Reading a nanobody interface with a bacterial cupin protein

The target is a bacterial cupin type-2 domain-containing protein, and the sequence used here may be one domain of it.

Target sequence: MDVVDVFEHRGEFFTVLQETTRSQTAVMTIAPGADAGPEERHEADQIIYVVEGEAAVRVGEKEHRARAGSLVTIAAGTRHHVRNTGRTPLFFVTVYAPPEY

Starting nanobody (VHH) sequence: QVQLVESGGGLVQPGGSLRLSCVASGFTISEYSVVILGWFRQAPGKEREGLSLIIIGRRETTSYSDSVKGRFTISRDNAKNTVYLQMNSLKPEDTAVYYCVAGLSRTGSSDYYWGQGTQVTVSS

The predicted pose of the binder on its target:
């Protein structure tokens, strides 16, 4: 599907939305007091755009705070971790280049 | 309908081992584009943390939190639809309720299921 409404997927923990041979889009929703799972490394570059809420995003050894409107770039092979630091759901779009999942 | 049933929790001394099991039913992995299986835990007064996940998509990958890496091992048995968490070298800080999770995704939709939790207590 060429165009999707990400807000139809608010509340879903991880959902792949779109894919080409070069990129893959997904959304995540993380409950307050939770993280997006254990620390990971991807073979793809990953871009995160925070749509709603507040996050602590660790990229390598540095931790960054991200709010709605934040873009985060995670280069391929870099350890990273995402945690909801707010009191409302954390909702973000992520892009993998190339597809990871 | 999808169901997750955890077992294997209990009381153990520091340095000991436990094996958690999560029997999953009501789905077939091959019907989904991405399947996430794994374990989270939550101690009293603390945030829920992801411990280990198996993610089955284009390939199967496994991840571990730094707090458990080297001590815990996730595995699965497809014939039994069971996910395991082998926990070795247990420490008092591992005391928590452990939750099994299953994420079942197709392009454009997903559903997530959580078990009821199993208590692990590590005390001397």
């Amino acid at each position: 599907m060429d165009v999707v409404d990400v807000f139809e997927h608010r509340g879903e923990f991880f959902t792949v939305l779109q894919e080409t041979t070069r990129s893959q889009t997904a959304v995540m929703t993380i409950a307050p007091g939770a993280d997006a799972g254990p620390e990971e490394r991807h073979e793809a570059d990953q871009i995160i755009y925070v749509v709603e809420g507040e996050a602590a995003v660790r990229v390598g050894e540095k931790e960054h705070r991200a709010r709605a409107g934040s873009l985060v770039t995670i280069a391929a092979g870099t350890r990273h971790h995402v945690r909801n630091t707010g009191r409302t759901p954390l909702f973000f779009v992520t892009v993998y280049a190339p597809p990871e999942y | 309908q999808v169901q997750l049933v955890e077992s294997g929790g209990g009381l153990v001394q520091p340095g000991g081992s436990l094996r958690l099991s999560c029997v999953a039913s009501g789905f077939t992995i091959s019907e989904y584009s991405v399947v996430i299986l794994g374990w989270f835990r939550q101690a009293p007064g603390k945030e829920r943390e992801g411990l280990s996940l198996i993610i089955i998509g284009r390939r199967e990958t496994t991840s571990y939190s730094d707090s458990v890496k080297g001590r815990f091992t996730i595995s699965r048995d497809n014939a039994k639809n069971t996910v395991y968490l082998q926990m070795n070298s247990l420490k008092p800080e591992d005391t928590a309720v452990y939750y099994c999770v299953a994420g079942l995704s197709r392009t454009g939709s997903s559903d997530y299921y959580w078990g009821q939790g199993t208590q692990v207590t590590v005390s001397s």

Numbering runs sequentially along each chain and follows no antibody scheme. The site on the target includes strand residues Phe14, Thr15, Val16 and Glu19, a loop around Gly33 to Glu39, and the chain's end at Glu100 and Tyr101. The starting binder meets the Phe14 region with CDR3, the loop mostly with its framework, and the chain's end mostly with CDR2. Every structure and effect on binding described here is computed, not measured. Each step makes replacements in the working design, meaning the best binder so far.

Step 1. What does S109G+S110T do to binding?

Result: It is predicted to impair binding severely, so the starting design stays. In the binder's CDR3, Ser109 only grazes the target, while Ser110 hydrogen bonds to target Glu12 and Thr15. The variant has no reliable modelled placement. Threonine's extra methyl may crowd a snug spot, or glycine may loosen the loop, but the effects cannot be separated.

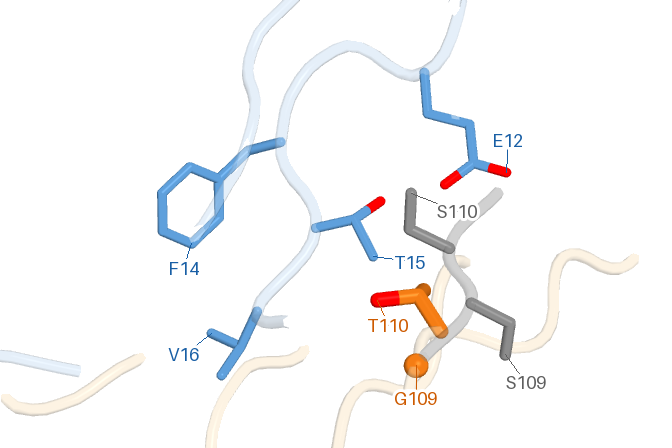
S110T and S109G beside target Glu12, Phe14, Thr15 and Val16, with old side chains gray, new ones orange and target residues blue. Here and below, any dashes link polar atoms that lie close in one sampled model; only those that persist from model to model count as bonds in the text.

Step 2. Would S105Q+S109K+D111S+Y112R be worth keeping?

Result: Yes, predicted binding improves greatly, and all four CDR3 replacements enter the working design. Binder Ser105 hydrogen bonds to the backbone of target Phe14, whereas the longer Gln105 reaches the backbone of target Val16 and lies against Thr15 and Val16. Binder Arg112 keeps the tyrosine's contact with target Phe13 but trades those with Phe14 for a hydrogen bond to the Thr29 backbone. Binder positions 109 and 111 make little or no contact either way.

Elsewhere, binder Ile36 and Val101 gain contact with target Phe13, while binder Val34 leaves target Tyr101 and binder Gly108 loses its backbone bond to target Val16. Glutamine's reach is a plausible benefit, but no single replacement can take the credit.

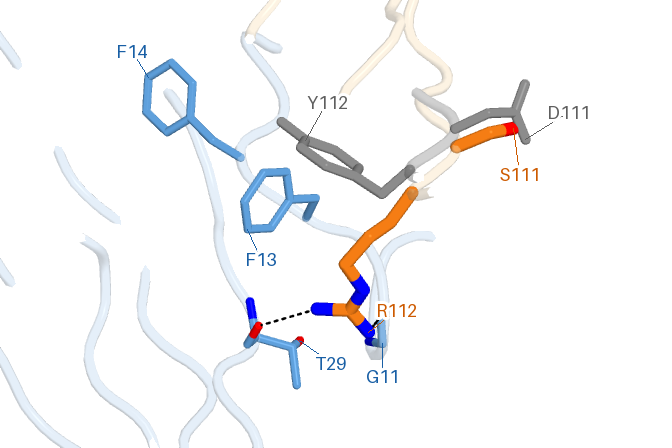
Y112R and D111S with target Gly11, Phe13, Phe14 and Thr29.

Step 3. Is the L53I+R58H+R59K+R112Q variant at least as good as the working design?

Result: No, it is predicted to fall far short and is set aside. In CDR2, binder Arg58 forms a salt bridge with target Glu19, which becomes a hydrogen bond with the shorter, mostly neutral histidine. Lysine at binder position 59 pairs with target Glu43 instead of Glu100. Binder Ile53 still meets target Pro38, but binder Gln112 loses the bond to target Thr29, and framework Asp66 lets go of target Glu39. Any of these changes could contribute.

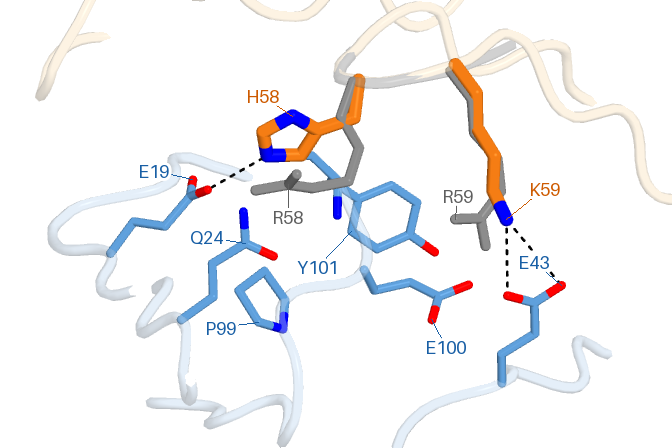
R58H and R59K with target Glu19, Glu43, Glu100 and Tyr101.

Step 4. Is binding preserved in the R58M variant?

Result: No, predicted binding is sharply reduced, and the binder keeps Arg58. Besides pairing with target Glu19, this arginine rests against target Glu100 and Tyr101. Methionine offers a long, flexible chain without the charge, and no dependable complex emerges. This acidic patch appears to need more than bulk.

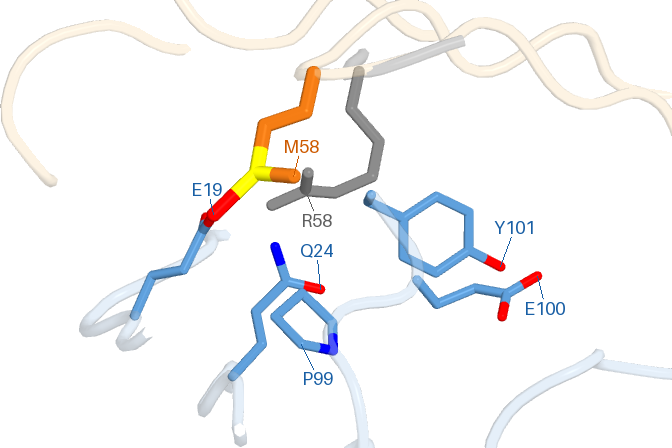
R58M with target Glu19, Gln24, Glu100 and Tyr101.

Step 5. What is the likely consequence of Q105S+K109S for target engagement?

Result: Much weaker engagement is predicted, so the pair is dropped. Back as serine, binder residue 105 only skims the strand that glutamine holds, while residue 109 stays peripheral. Binder Gly108 regains its backbone bond to target Val16, but binder Arg58 loses contact with target Glu100, as does binder Asp66 with target Glu39. Of the two positions, 105 looks the likelier cause.

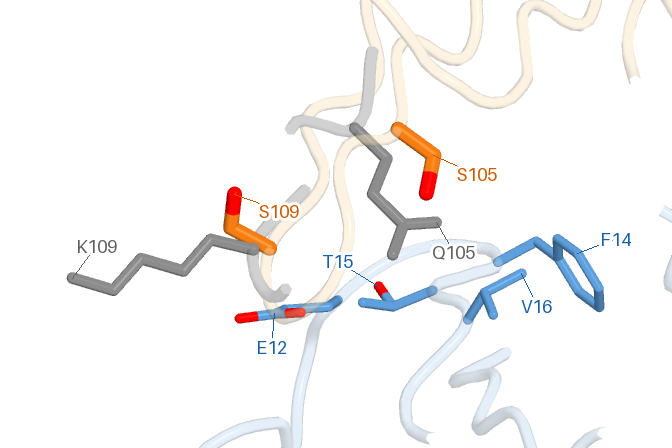
Q105S and K109S with target Glu12, Phe14, Thr15 and Val16.

Step 6. How does S110Y affect binding?

Result: It greatly impairs modelled binding, and serine stays. Binder Ser110 sits against target Thr15 and hydrogen bonds to it, whereas the tyrosine variant cannot be placed with confidence. Tyrosine also has a hydroxyl, but carries it at the far end of a ring that probably cannot fit so close to the strand.

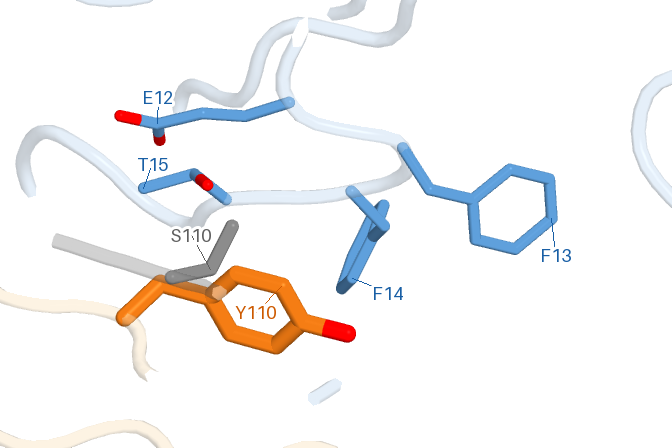
S110Y with target Glu12, Phe13, Phe14 and Thr15.

Step 7. If V34I+T107R were adopted, would it be worth keeping?

Result: Yes, predicted binding improves, and both replacements are carried forward. In CDR1, binder Val34 only brushes target Val16, while isoleucine, one carbon larger, packs against both Val16 and Tyr101. Binder position 107 in CDR3 has no lasting contact as threonine or arginine. Better hydrophobic filling is the natural inference, though neither replacement is tested alone.

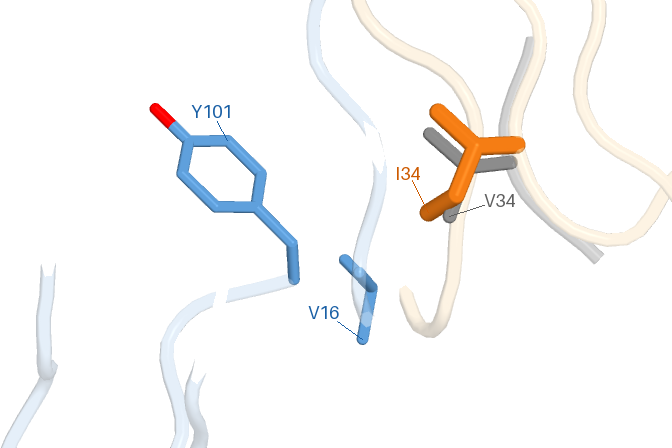
V34I with target Val16 and Tyr101.

Step 8. Does L53F+R58E+G108E+S110N clear the bar set by the working design?

Result: No, its predicted binding falls far below, with no trustworthy bound arrangement, and it is discarded. In the working design, binder Leu53 meets target Pro38, binder Gly108 bonds through its backbone to target His9, and binder Ser110 bonds to target Glu12, Phe13 and Thr15. All three become bulkier, while R58E would put a negative charge near target Glu19. Crowding and repulsion are both plausible.

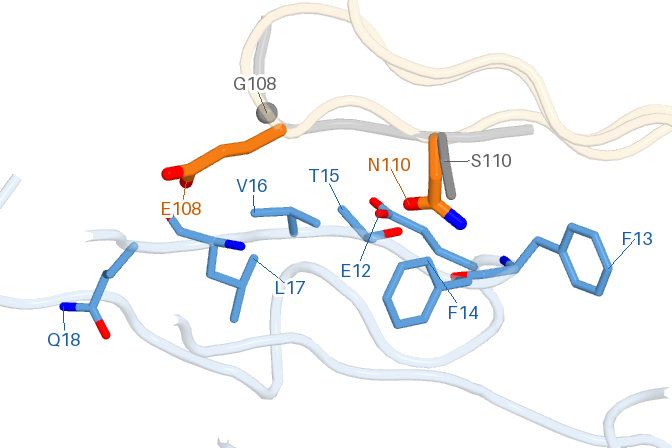
S110N and G108E, laid onto the earlier design's pose, with target Glu12 through Gln18.

Step 9. Does the S110A variant preserve binding?

Result: No, computed binding drops steeply, so serine is retained. Binder Ala110 still touches target Thr15, but the hydrogen bonds to target Glu12, Phe13 and Thr15 disappear. Binder Arg58 and Lys109 also lose bonds to the target backbone, at Tyr101 and Glu8 respectively. Since alanine is smaller than serine, the missing hydroxyl is a better explanation than crowding.

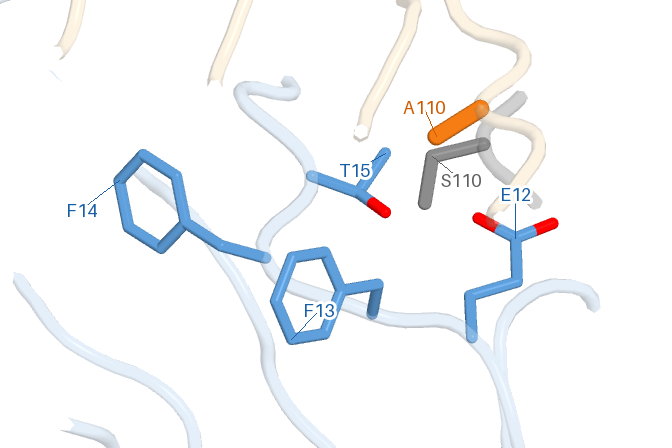
S110A with target Glu12, Phe13, Phe14 and Thr15.

Step 10. What should R112S do to target engagement?

Result: Stronger engagement is predicted, and Ser112 joins the working design. Binder Arg112 lies on target Phe13 and bonds to the Thr29 backbone, whereas serine hardly reaches Phe13. Binder Ile34 gains contact with target Phe14, but binder Val101 and Ser110 give up some contacts. These changes do not readily explain the gain. Perhaps holding a long, charged side chain here costs more than it returns.

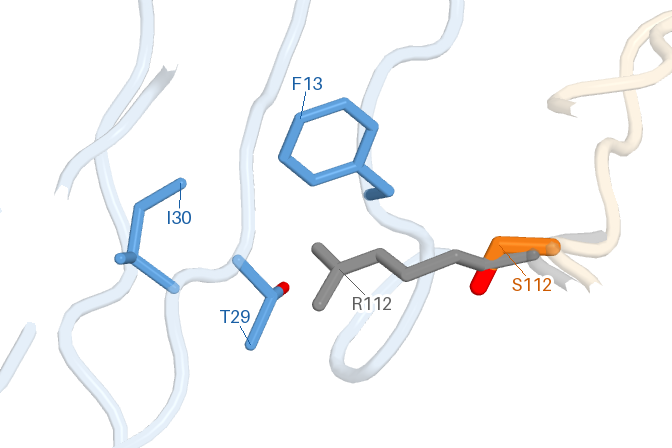
R112S with target Phe13, Thr29 and Ile30.

Step 11. What does R58N+T61L+Q105I+S110K do to binding?

Result: It is expected to impair binding badly and is not adopted. No convincing complex is modelled, so the reasons are inferred. Asparagine cannot form binder Arg58's salt bridge, isoleucine cannot make binder Gln105's side-chain hydrogen bond, and lysine is far longer than binder Ser110. Binder Thr61, in CDR2, has only a glancing contact with target Tyr101 to lose.

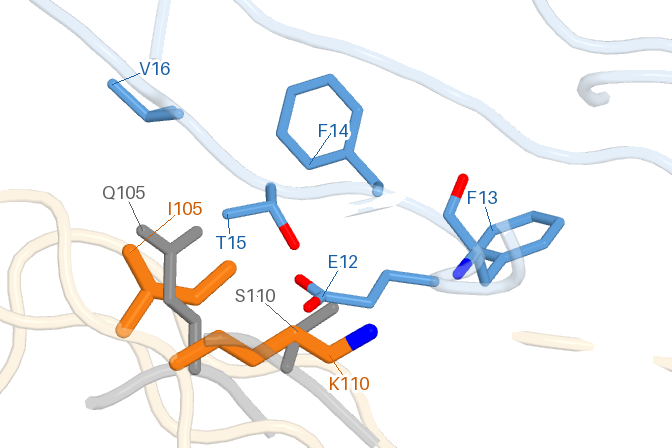
S110K and Q105I with target Glu12 through Val16.

Step 12. Would T61N be worth adopting for binding?

Result: Not especially, as predicted binding barely changes, and the binder keeps Thr61. Threonine grazes target Tyr101, and asparagine grazes both Glu100 and Tyr101. Exchanging small polar residues at the rim seems to matter little when neither makes a firm contact.

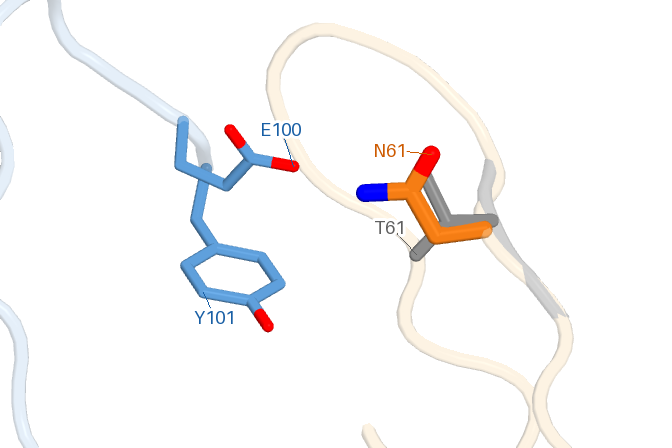
T61N with target Glu100 and Tyr101.

Step 13. Does I34V+Q105S+R107F+K109S at least match the working design?

Result: No, it falls short in predicted binding and is left behind. Binder Phe107 makes new contacts along target Val16, Leu17, Gln18 and Glu19, where arginine has no steady partner. However, binder Val34 and Ser105 both lose hold of target Val16, with Ser105 bonding to the target's Phe14 backbone instead. Binder Ser109 gives up lysine's contacts with target Glu8 and His9. The aromatic ring may offset some of the loss, but its own effect is unknown.

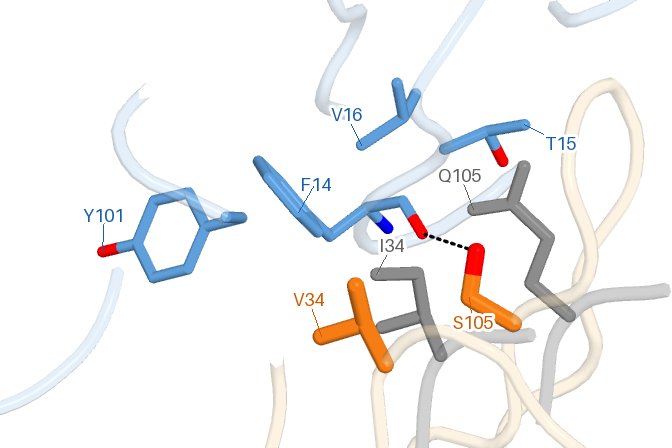
I34V and Q105S with target Phe14, Thr15, Val16 and Tyr101.

Step 14. Is binding maintained with R58V+Q105H?

Result: No, it is predicted to be greatly reduced, and the working design stands. The variant finds no reliable position on the target. Valine lacks the length and charge with which binder Arg58 reaches target Glu19, and a rigid histidine ring may not reproduce binder Gln105's bond to the target's Val16 backbone. Either or both could be responsible.

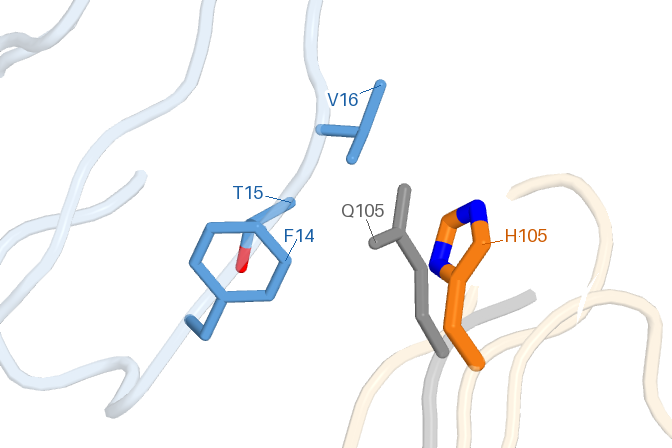
Q105H, laid onto the earlier design's pose, with target Phe14, Thr15 and Val16.

Step 15. What consequence should K109H have for engagement?

Result: Essentially no change is predicted, so lysine stays. Binder Lys109 bonds to the backbone of target Glu8 and leans on His9. Histidine instead touches and hydrogen bonds to target His9 and Glu12. One set of polar contacts apparently stands in for the other, or neither contributes much.

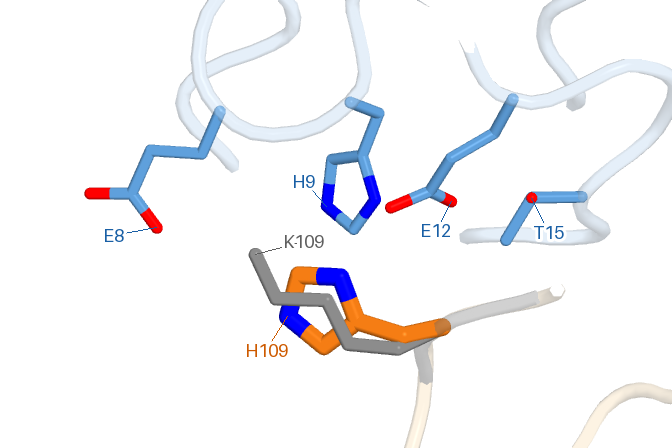
K109H with target Glu8, His9, Glu12 and Thr15.

Step 16. What effect does I55V have on binding?

Result: It leaves modelled binding about the same, and the binder keeps Ile55. Both side chains at this CDR2 position rest against target Tyr101. Valine is also branched and hydrophobic, so the contact seems to tolerate one carbon fewer.

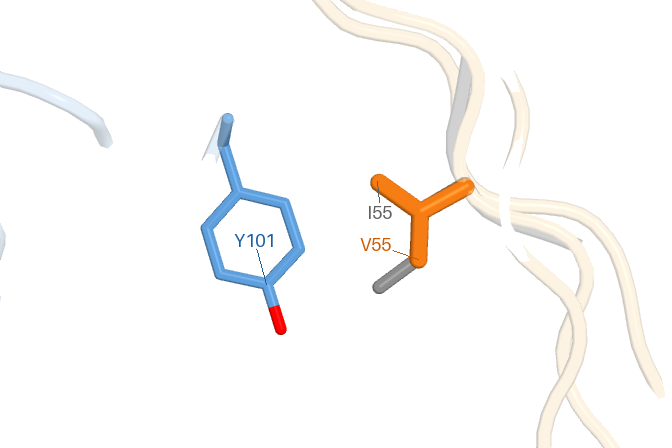
I55V with target Tyr101.

Step 17. Would Q105S+K109S be worth keeping in the present working design?

Result: No, predicted binding declines steeply, as in step 5. Binder Ser105 loses glutamine's packing on the strand and its bond to target Val16, and binder Ser109 loses lysine's hold on target Glu8 and His9. A new salt bridge from binder Arg59 to target Glu43 and a contact from binder Phe40 to target Phe13 apparently do not compensate.

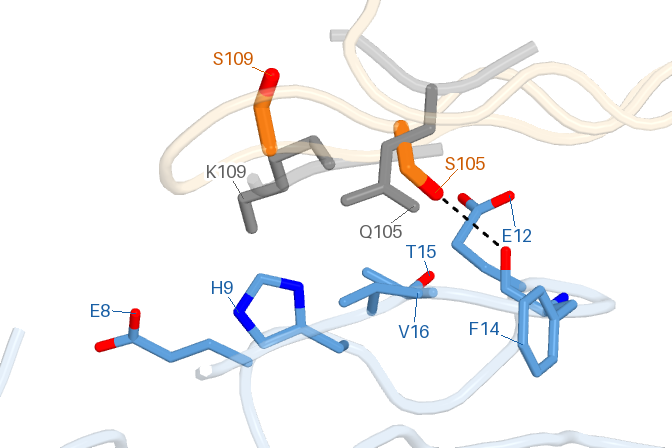
Q105S and K109S with target Glu8, His9, Thr15 and Val16.

Step 18. Is I29A+I34T+Q105S+S112R at least as good as the working design?

Result: No, it is predicted to be far weaker, with no credible bound arrangement, and is rejected. Binder Ile29 has no steady target contact, though it may support CDR1. Threonine adds polarity where binder Ile34 meets target Phe14, Val16 and Tyr101. Q105S shortens a side chain that grips the strand, and S112R reverses step 10. The loss cannot be divided among them.

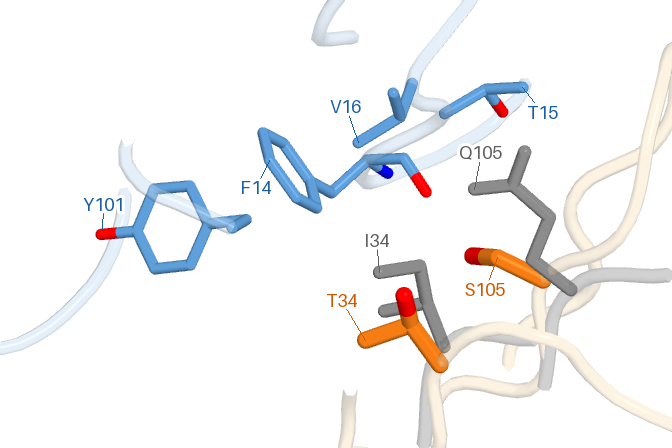
I34T and Q105S, laid onto the earlier design's pose, with target Phe14, Thr15, Val16 and Tyr101.

Step 19. Is binding preserved in the S33T+K109S variant?

Result: Yes, predicted binding is essentially preserved, and the working design is unchanged. Binder position 33 in CDR1 makes no lasting contact either way. Binder Ser109 loses lysine's bond to target Glu8 and only brushes His9, at little apparent cost. This suggests that Q105S drives the losses in steps 5 and 17, although it is never tested alone.

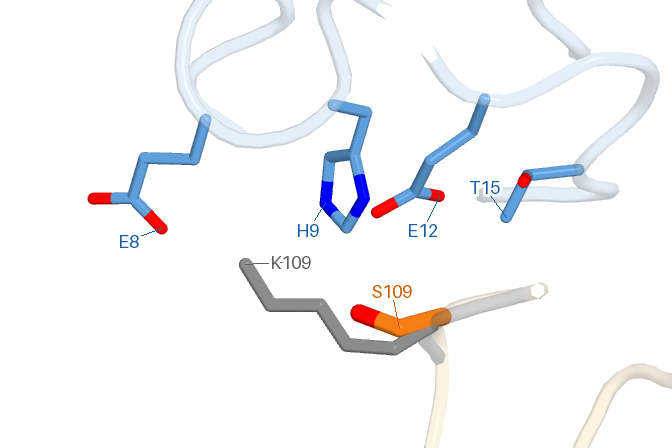
K109S with target Glu8, His9, Glu12 and Thr15.

The best design overall is the one reached in step 10, carrying V34I+S105Q+T107R+S109K+D111S+Y112S relative to the start. Its interface is modelled with confidence, and its predicted binding is far better than that of the starting nanobody.

Final sequence: QVQLVESGGGLVQPGGSLRLSCVASGFTISEYSIVILGWFRQAPGKEREGLSLIIIGRRETTSYSDSVKGRFTISRDNAKNTVYLQMNSLKPEDTAVYYCVAGLQRRGKSSSYWGQGTQVTVSS

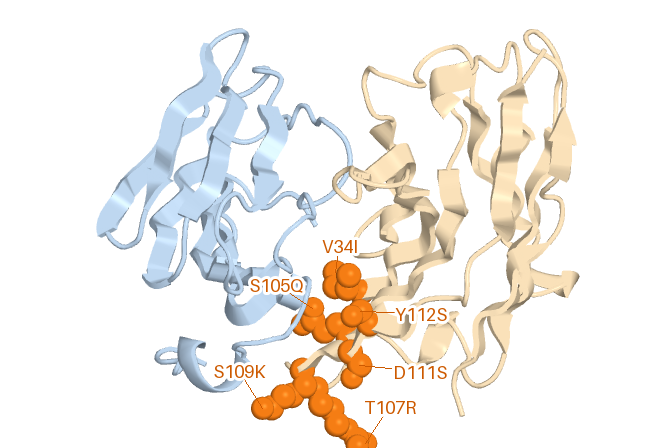
The whole final complex, with the target pale blue, the binder pale orange and side chains that differ from the start as orange spheres.

The predictions most clearly favor two binder residues present from the outset. Arg58 supplies a long, positive side chain that pairs with target Glu19 and lies against Tyr101, and Ser110 supplies a small hydroxyl-bearing one beside target Thr15. They also favor glutamine at binder position 105, reaching the target's Val16 backbone, and isoleucine at 34, filling the space among target Phe14, Val16 and Tyr101, though both conclusions rest on combined replacements. At binder position 112, a small serine is preferred to arginine.

The binder's framework contacts, including Arg48 along target Gly33 to Asp35 and the salt bridges from binder Glu47 and Asp66 to target Arg83 and Arg79, persist but are untested. Binder positions 33, 55, 61 and 109 accept some variation with little predicted effect. The predictions argue against removing the charge at binder position 58, enlarging residue 110 or taking away its hydroxyl, and shortening residue 105.